# Mutations in a nanobody designed against Bsl6464 protein

The target is Bsl6464 protein, represented by an 82-residue chain that may be one domain of it.

Target sequence: MLAITSHAYRPGVMTELSERTKANMDVVLEETCRQLPHGGDHDSRKFIAERLIEAAQAGHSTLGELGIVARRALAEIIAKGS

Starting nanobody (VHH) sequence: QVQLVETGGGSVQAGDSLTLSCAASERLSILGYAGWYRQVPGKEREPVAALRFATGTTNYADSVEGRFTISRDNAKNTMYLRMSSLKPEDTAVYYCAAGYFGSDVERPAYWGQGTQVTVSS

Here is the predicted structure of the unmutated complex.
């Protein structure tokens, strides 16, 4: 699974998604990261971004769908930091 | 690897306008954001303006709000910083920088070499 996650975070992946999907991902990412200190450090932001990219590649494109993905990723970050 | 090249820097008088250009070696659409940063000798590099490509959202430092405008031309893979009502305090080396989706704007992945802007009273 790590190889799939690393592969999904390539810079070129973003050009394969529709403009609407990319905009929804950006909104969800920034809203989710606002809940982290200072908007989230590099690793936290990357973790959430990778989960959103994976979801978008799987066909999830709405704010609702992507929001669920981001909240789960945030919960994982919080659990690791404990 | 994305290469960024700034042009347009120079010396001007207080109150003048100046436009900086940043040409990218790749389509801007592969990036999450791009922005302008500046550094005064002896101080840390600070964000000036940023543009998130997916939403078109712009953010500005308080010190430049209302005076500076960031924009882009996707056909030319170029980002711009239009600086008006320049002040001596705007004197700095200006850097174009960019990051991929999700990256922290304080730690861009790609940087230009910088262009000097000098504003005389």
């Amino acid at each position: 699974m790590l190889a799939i996650t690393s592969h999904a975070y390539r810079p070129g992946v973003m050009t394969e998604l529709s403009e609407r999907t990319k905009a929804n991902m950006d909104v969800v990412l920034e809203e989710t990261c606002r809940q982290l200190p200072h908007g989230g450090d590099h690793d936290s932001r990357k973790f959430i971004a990778e989960r959103l990219i994976e979801a978008a590649q799987a066909g999830h494109s709405t704010l609702g769908e992507l929001g669920i993905v981001a909240r789960r990723a945030l919960a994982e970050i919080i659990a690791k930091g404990s | 690897q994305v290469q960024l090249v700034e042009t347009g820097g120079g010396s001007v008088q207080a109150g003048d306008s100046l436009t900086l250009s940043c040409a990218a070696s790749e389509r801007l659409s592969i990036l999450g954001y791009a922005g302008w940063y500046r550094q005064v000798p002896g101080k840390e590099r600070e964000p000036v303006a940023a543009l998130r490509f997916a939403t078109g959202t712009t953010n500005y430092a308080d010190s430049v709000e209302g005076r500076f405008t960031i924009s882009r031309d996707n056909a030319k893979n170029t980002m711009y910083l239009r600086m008006s009502s320049l002040k001596p305090e705007d004197t700095a080396v200006y850097y174009c920088a960019a990051g991929y989706f999700g990256s922290d704007v304080e730690r861009p992945a790609y940087w230009g070499q910088g262009t000097q802007v000098t504003v005389s009273s």

The site is largely helical, with adjoining loops, and combines nonpolar residues (Met14, Met25, Leu29, Ala49, Leu52, Ile53) with charged ones (Lys22, Asp26, Glu30, Arg45) and the loop residue Tyr9. The nanobody starts with CDR3 against the nonpolar group, CDR2 along the helix bearing target Asp26, and CDR1 touching target Thr15.

All structures and binding effects described here come from computation, not measurement. Numbering is sequential along each chain and follows no antibody scheme. Every mutation is in the binder, and each variant is compared with the working design, the best up to that point.

## Ala54Gly + Ser103Leu

The Ala54Gly + Ser103Leu variant's predicted affinity for the target decreases. Beforehand, Ala54 in CDR2 rests against target Lys22, while Ser103 in CDR3 grazes target Tyr9 and Arg45. The variant cannot be placed reliably, so either the lost methyl group or the bulkier leucine could be responsible. Neither is kept.

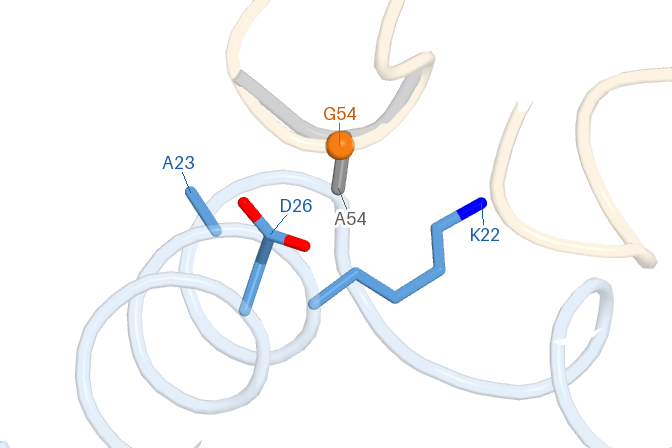
Ala54Gly overlaid on the earlier pose near target Lys22, Ala23 and Asp26, with the old side chain gray, the new one orange and target residues blue. Each close-up shows one of several predicted models, with close polar atoms joined by dashes; the text counts only contacts that most of the models share.

## Gly102His

Should the binder carry Gly102His, its affinity for the target is predicted to fall sharply. Gly102 in CDR3 makes a backbone hydrogen bond to target Arg45, and with histidine no dependable pose emerges. A side chain here may disturb the loop's fit. Glycine stays.

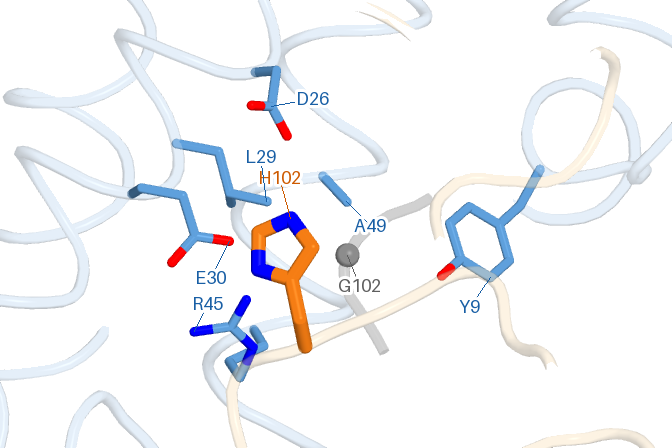
Gly102His overlaid on the earlier pose, with target Leu29, Arg45 and Ala49.

## Ala54Val + Ser103Asp + Asp104Glu

Ala54Val + Ser103Asp + Asp104Glu in the binder is expected to lower affinity greatly. Valine adds branching beside target Lys22, and the other mutations alter CDR3 residues that only brush target Arg45. Extra acidity might seem to suit an arginine, yet the binding mode becomes uncertain and the set is discarded.

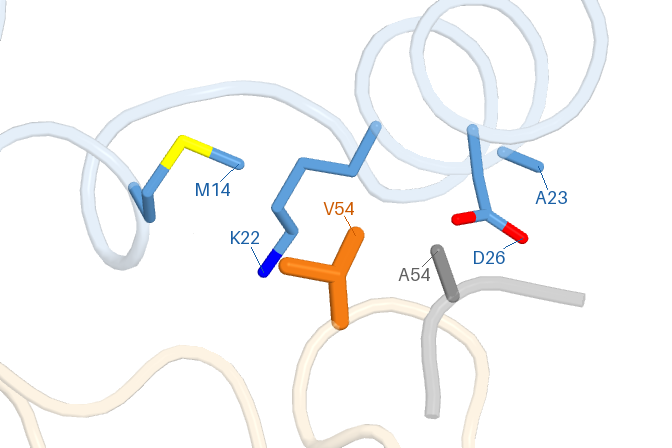
Ala54Val with target Met14, Lys22, Ala23 and Asp26.

## Leu31Gly + Phe53Leu + Asp104Ser

Should Leu31Gly + Phe53Leu + Asp104Ser be adopted, the target is predicted to be held more tightly. Position 31 in CDR1 goes from no lasting contact to a light touch on target Met14, and position 53 in CDR2 stays off the target. Asp104 skims target Gly40 and Arg45, whereas serine skims only Arg45. Smaller residues may let the loops settle, but no single mutation can be credited. All three enter the working design.

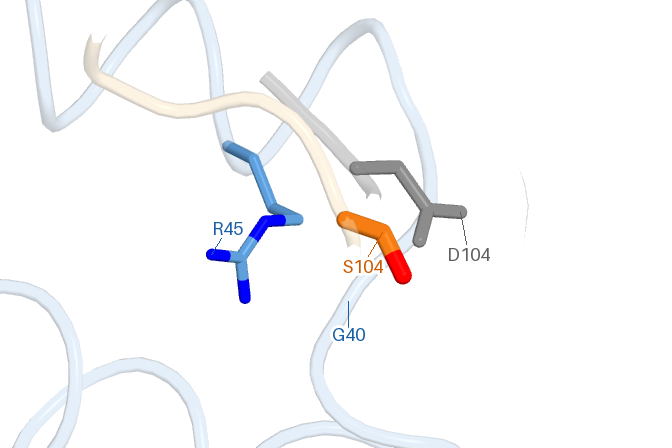
Asp104Ser with target Gly40 and Arg45.

## Thr55Trp

The Thr55Trp variant's computed affinity drops steeply. Thr55 in CDR2 lies against target Ala23 and Asp26, and the tryptophan variant finds no convincing placement. A large indole probably cannot sit so close to the helix, and threonine is retained.

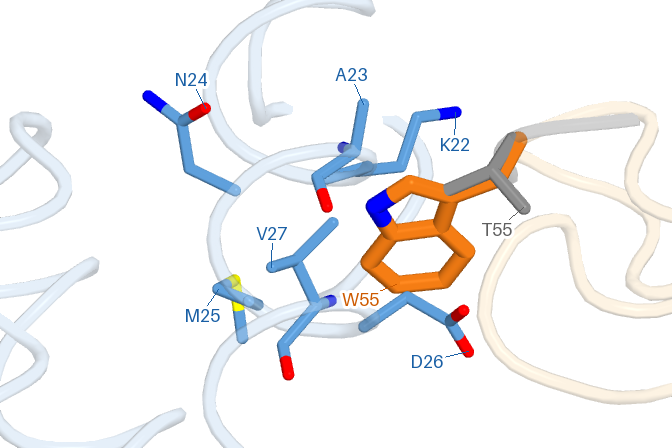
Thr55Trp overlaid on the earlier pose, with target Ala23, Asp26 and Val27.

## Arg52Asn + Tyr100Leu + Ser103Asp

With Arg52Asn + Tyr100Leu + Ser103Asp, affinity is predicted to fall a long way. In the working design, Arg52 in CDR2 forms salt bridges with target Asp26 and Glu30, Tyr100 leans on target Tyr9, and Ser103 makes a backbone hydrogen bond to target Arg45. The variant's pose is unresolved. Losing the positive charge beside the acidic residues is a plausible cause, though it is not isolated. The set is rejected.

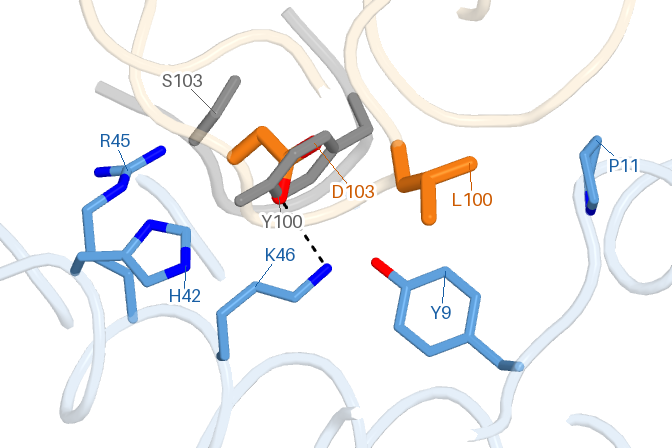
Tyr100Leu and Ser103Asp with target Tyr9, His42 and Arg45.

## Thr55Lys

Thr55Lys is expected to lower affinity markedly. Lysine could in principle pair with target Asp26, but threonine's packing against that residue and Ala23 gives way to an uncertain pose. Together with the tryptophan result, this suggests that the position needs a short side chain. Threonine remains.

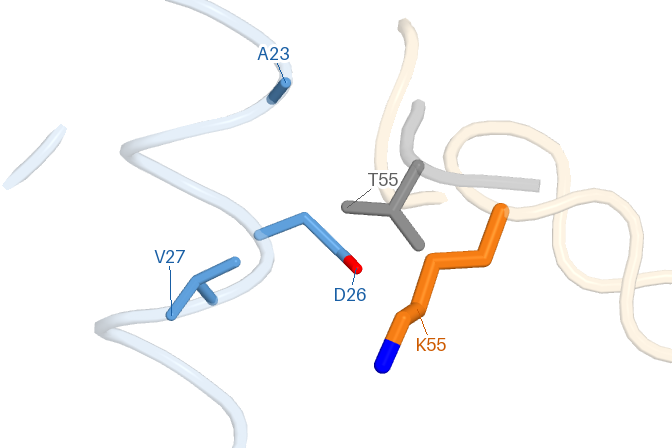
Thr55Lys with target Ala23, Asp26 and Val27.

## Gly102Leu

Should Gly102Leu be adopted, the modelled hold on the target becomes much weaker. As with histidine, no trustworthy pose remains to preserve the backbone bond to target Arg45. Nonpolar character does not help, perhaps because the loop relies on glycine's conformational freedom. The mutation is dropped.

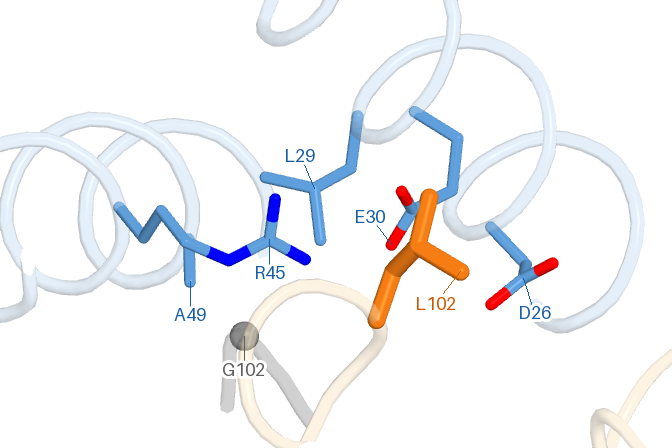
Gly102Leu overlaid on the earlier pose, with target Leu29, Arg45 and Ala49.

## Phe101Met

The Phe101Met variant's predicted affinity decreases greatly. Phe101 in CDR3 nestles among target Met14, Met25, Leu29, Ala49, Leu52 and Ile53. Methionine is also hydrophobic, but the variant has no well-defined position on the target. The pocket appears to need the shape and rigidity of the ring, which is kept.

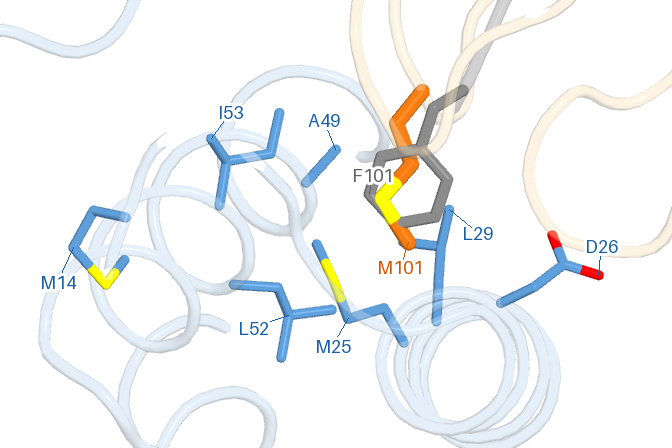
Phe101Met with target Met14, Met25, Leu29, Ala49, Leu52 and Ile53.

## Tyr100Trp

If the binder carries Tyr100Trp, its affinity is expected to fall sharply. Tyr100 in CDR3 contacts target Tyr9, and enlarging the ring leaves the complex poorly defined. Extra bulk next to Phe101 may hinder the seating of the loop. Tryptophan is not adopted.

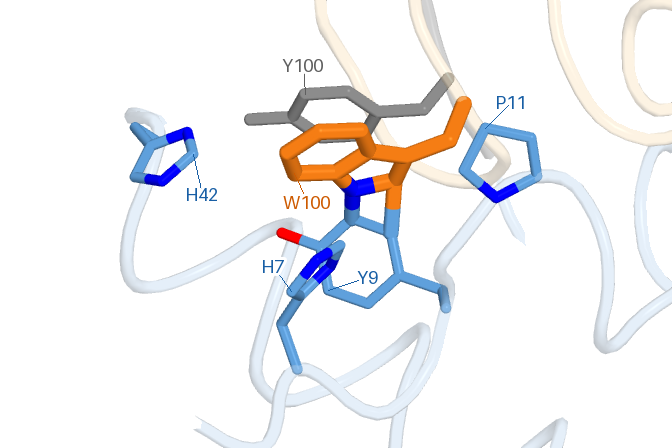
Tyr100Trp with target His7, Tyr9, Pro11 and His42.

## Ala54Ser + Gly102Ala + Ser104Asp

Ala54Ser + Gly102Ala + Ser104Asp is expected to lower affinity substantially. It adds a hydroxyl where Ala54 meets target Lys22 and Asp26, adds a methyl where Gly102 bonds to target Arg45, and restores the original aspartate nearby. No reliable pose results. Earlier substitutions make Gly102Ala a suspect, but the effects cannot be separated, and none is kept.

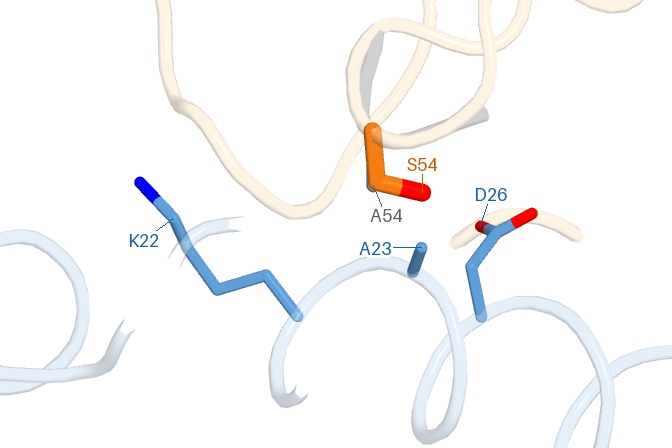
Ala54Ser overlaid on the earlier pose, with target Lys22, Ala23 and Asp26.

## Ala34Met + Thr57Arg + Tyr100Leu

Should Ala34Met + Thr57Arg + Tyr100Leu be adopted, the target is predicted to be bound more firmly. Positions 34 in CDR1 and 57 in CDR2 make no sustained target contact before or after. Leucine takes over tyrosine's packing on target Tyr9, and binder Phe101 gains a backbone hydrogen bond to that residue. Position 100 therefore need not be aromatic, and the earlier loss involving Tyr100Leu probably owes more to its companions. All three are carried forward, with the credit undivided.

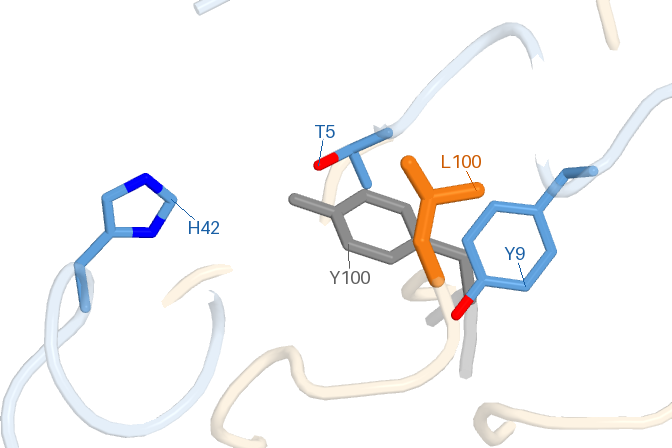
Tyr100Leu with target Thr5, Tyr9 and His42.

## Tyr33Phe

The Tyr33Phe variant's predicted affinity increases. The mutation removes a hydroxyl from CDR1, and neither ring makes steady contact with the target. The contacts do not explain the gain, which may arise within the nanobody itself. Phe33 joins the working design.

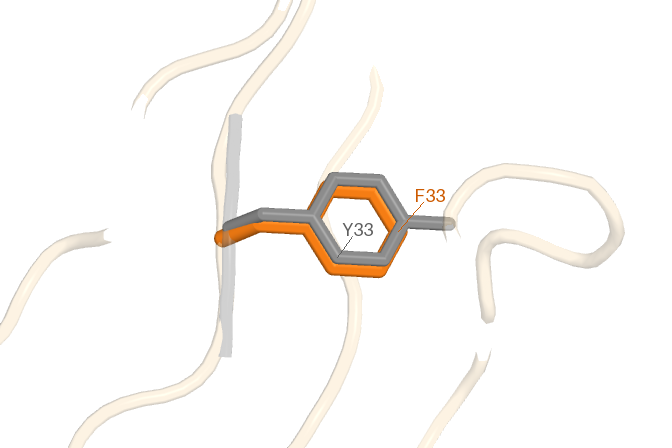
Tyr33Phe, with no target residue close enough to be drawn.

## Ile30Met + Gly102Tyr

Should the binder carry Ile30Met + Gly102Tyr, its computed affinity falls. Ile30 in CDR1 packs against target Met14 and Ile53, whereas methionine only grazes target Met14, Glu19 and Lys22. Tyr102 keeps the backbone bond to target Arg45 and lies against target Tyr9, His42, Arg45, Lys46 and Ala49, so a side chain can fit here. Binder Ser104 also closes on Arg45, while Phe101 trades target Leu52 for Met14. Looser CDR1 packing or the shifted phenylalanine may outweigh the added contacts. Both mutations are set aside.

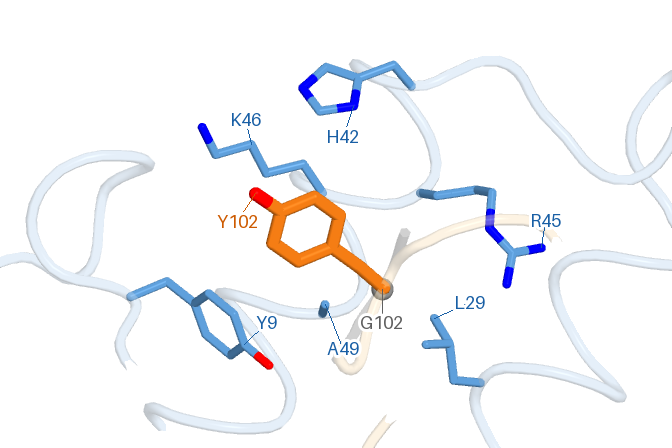
Gly102Tyr with target Tyr9, His42, Arg45, Lys46 and Ala49.

## Arg52His + Phe101Tyr

Arg52His + Phe101Tyr is expected to lower affinity severely. Histidine is shorter than arginine and mostly neutral, a poor partner for target Asp26 and Glu30. Tyrosine would bring a hydroxyl into the nonpolar pocket around target Met25, Leu29 and Ile53. Either could account for the lack of a credible pose, and neither is retained.

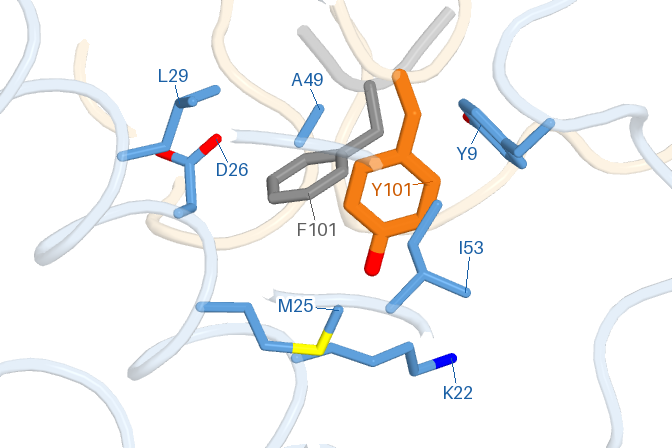
Phe101Tyr overlaid on the earlier pose, with target Met25, Leu29, Ala49 and Ile53.

## Leu28Val + Ala54Ser + Ser104Gly

With Leu28Val + Ala54Ser + Ser104Gly, the target is predicted to be held far more weakly. Leu28 in CDR1 has no regular target contact, Ala54 sits against target Lys22 and Asp26, and Ser104 lightly touches target Arg45. The variant cannot be positioned with confidence and is discarded. Every replacement of Ala54 so far accompanies a loss, though always alongside other mutations.

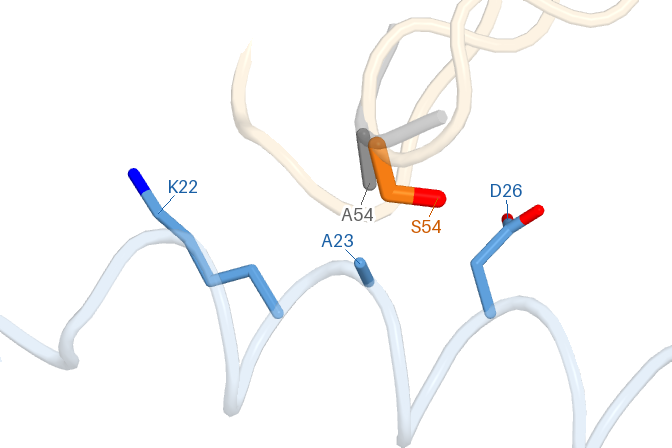
Ala54Ser overlaid on the earlier pose, with target Lys22, Ala23 and Asp26.

## Leu100Val + Glu106Lys

The Leu100Val + Glu106Lys variant's modelled affinity increases. Leu100 by now has no persistent target contact, and valine makes none either. Further along CDR3, Glu106 does not engage the target, but lysine hydrogen-bonds to the backbone of target His38, and binder Ser104 now packs on target Arg45. Lysine's amine can donate to a backbone carbonyl as a carboxylate cannot, which may explain the gain, although valine could contribute. Both are adopted.

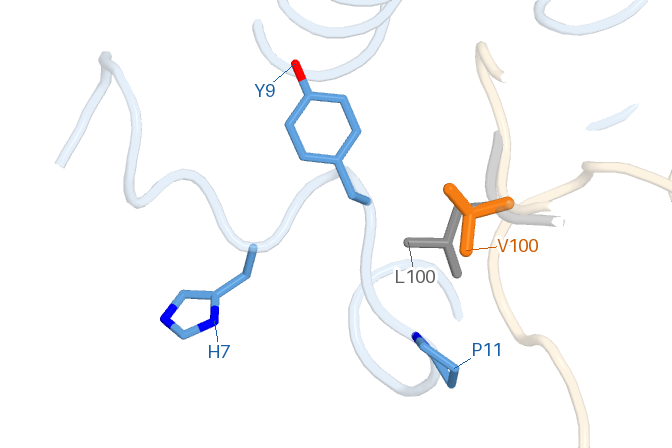
Leu100Val with target His7, Tyr9 and Pro11.

## Ile30Pro + Phe101Asp + Ser104Glu

Should the binder carry Ile30Pro + Phe101Asp + Ser104Glu, its affinity is predicted to fall steeply. The nanobody takes a different pose. Position 30 moves from target Tyr9 and Met14 to Lys46 and Ala49, Asp101 leaves the pocket and merely brushes target Arg45, and Glu104 loses serine's contact with that arginine. The cost of burying a carboxylate in place of the phenyl ring probably drives the rearrangement, but is not tested alone. The set is rejected.

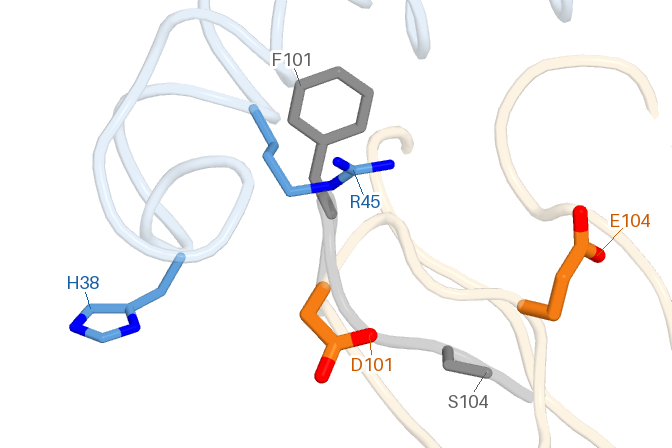
Phe101Asp and Ser104Glu with target His38 and Arg45, the old binder overlaid on the new pose.

## Ser104Pro

Ser104Pro is expected to lower affinity greatly. Proline still rests on target Arg45, but binder Ser103 loses its backbone hydrogen bond to that residue, and binder Lys106 loses its bond to target His38. The constrained proline backbone probably reshapes the loop on both sides. Serine stays.

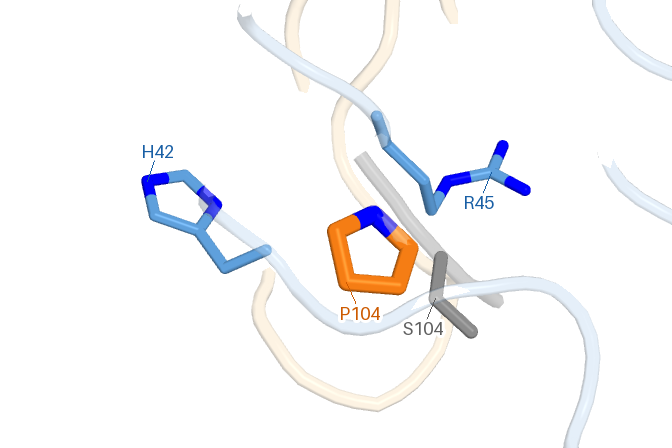
Ser104Pro with target His42 and Arg45.

## The resulting design

The best design overall is the Leu100Val + Glu106Lys variant, which differs from the start by Leu31Gly + Tyr33Phe + Ala34Met + Phe53Leu + Thr57Arg + Tyr100Val + Asp104Ser + Glu106Lys. Its predicted binding is far better than that of the starting nanobody, and its interface is modelled with confidence.

Final sequence: QVQLVETGGGSVQAGDSLTLSCAASERLSIGGFMGWYRQVPGKEREPVAALRLATGRTNYADSVEGRFTISRDNAKNTMYLRMSSLKPEDTAVYYCAAGVFGSSVKRPAYWGQGTQVTVSS

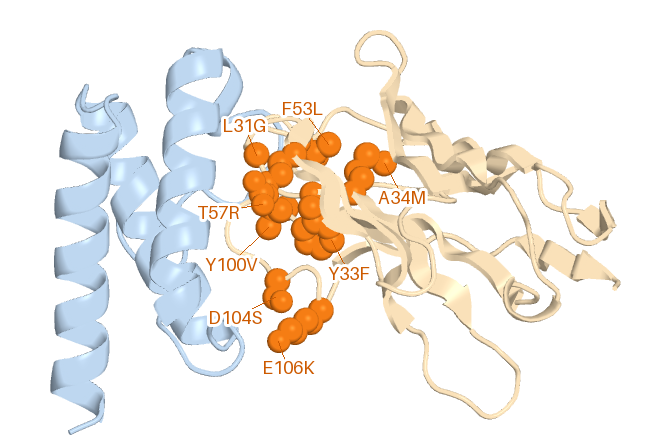
The final complex, with the target pale blue, the binder pale orange and side chains that differ from the start as orange spheres.

## What the target wants from a binder

The predictions favor a phenyl ring at binder position 101, enclosed by target Met25, Leu29, Ala49, Leu52 and Ile53. Next to it, they favor Gly102, Ser103 and Ser104, small residues that bring the CDR3 backbone against target Arg45, followed by Lys106 reaching the backbone of target His38.

In CDR2, the favored arrangement pairs Arg52 with target Asp26 and Glu30, despite the nearby like charge of target Arg45, and keeps Ala54 and Thr55 compact against the same helix. In CDR1, Ile30 supplies nonpolar packing on target Tyr9 and Met14, while Ser29 rests on target Pro11 and makes a backbone hydrogen bond to target Lys22.

Single mutations argue against methionine at binder position 101, histidine or leucine at 102, long or bulky residues at 55, tryptophan at 100 and proline at 104. Combined mutations suggest, less firmly, avoiding polar groups at 101 and any replacement of Arg52 or Ala54. The predicted gains come from leaving this core intact and adjusting its surroundings, including an aliphatic residue at 100 and positions that never steadily touch the target.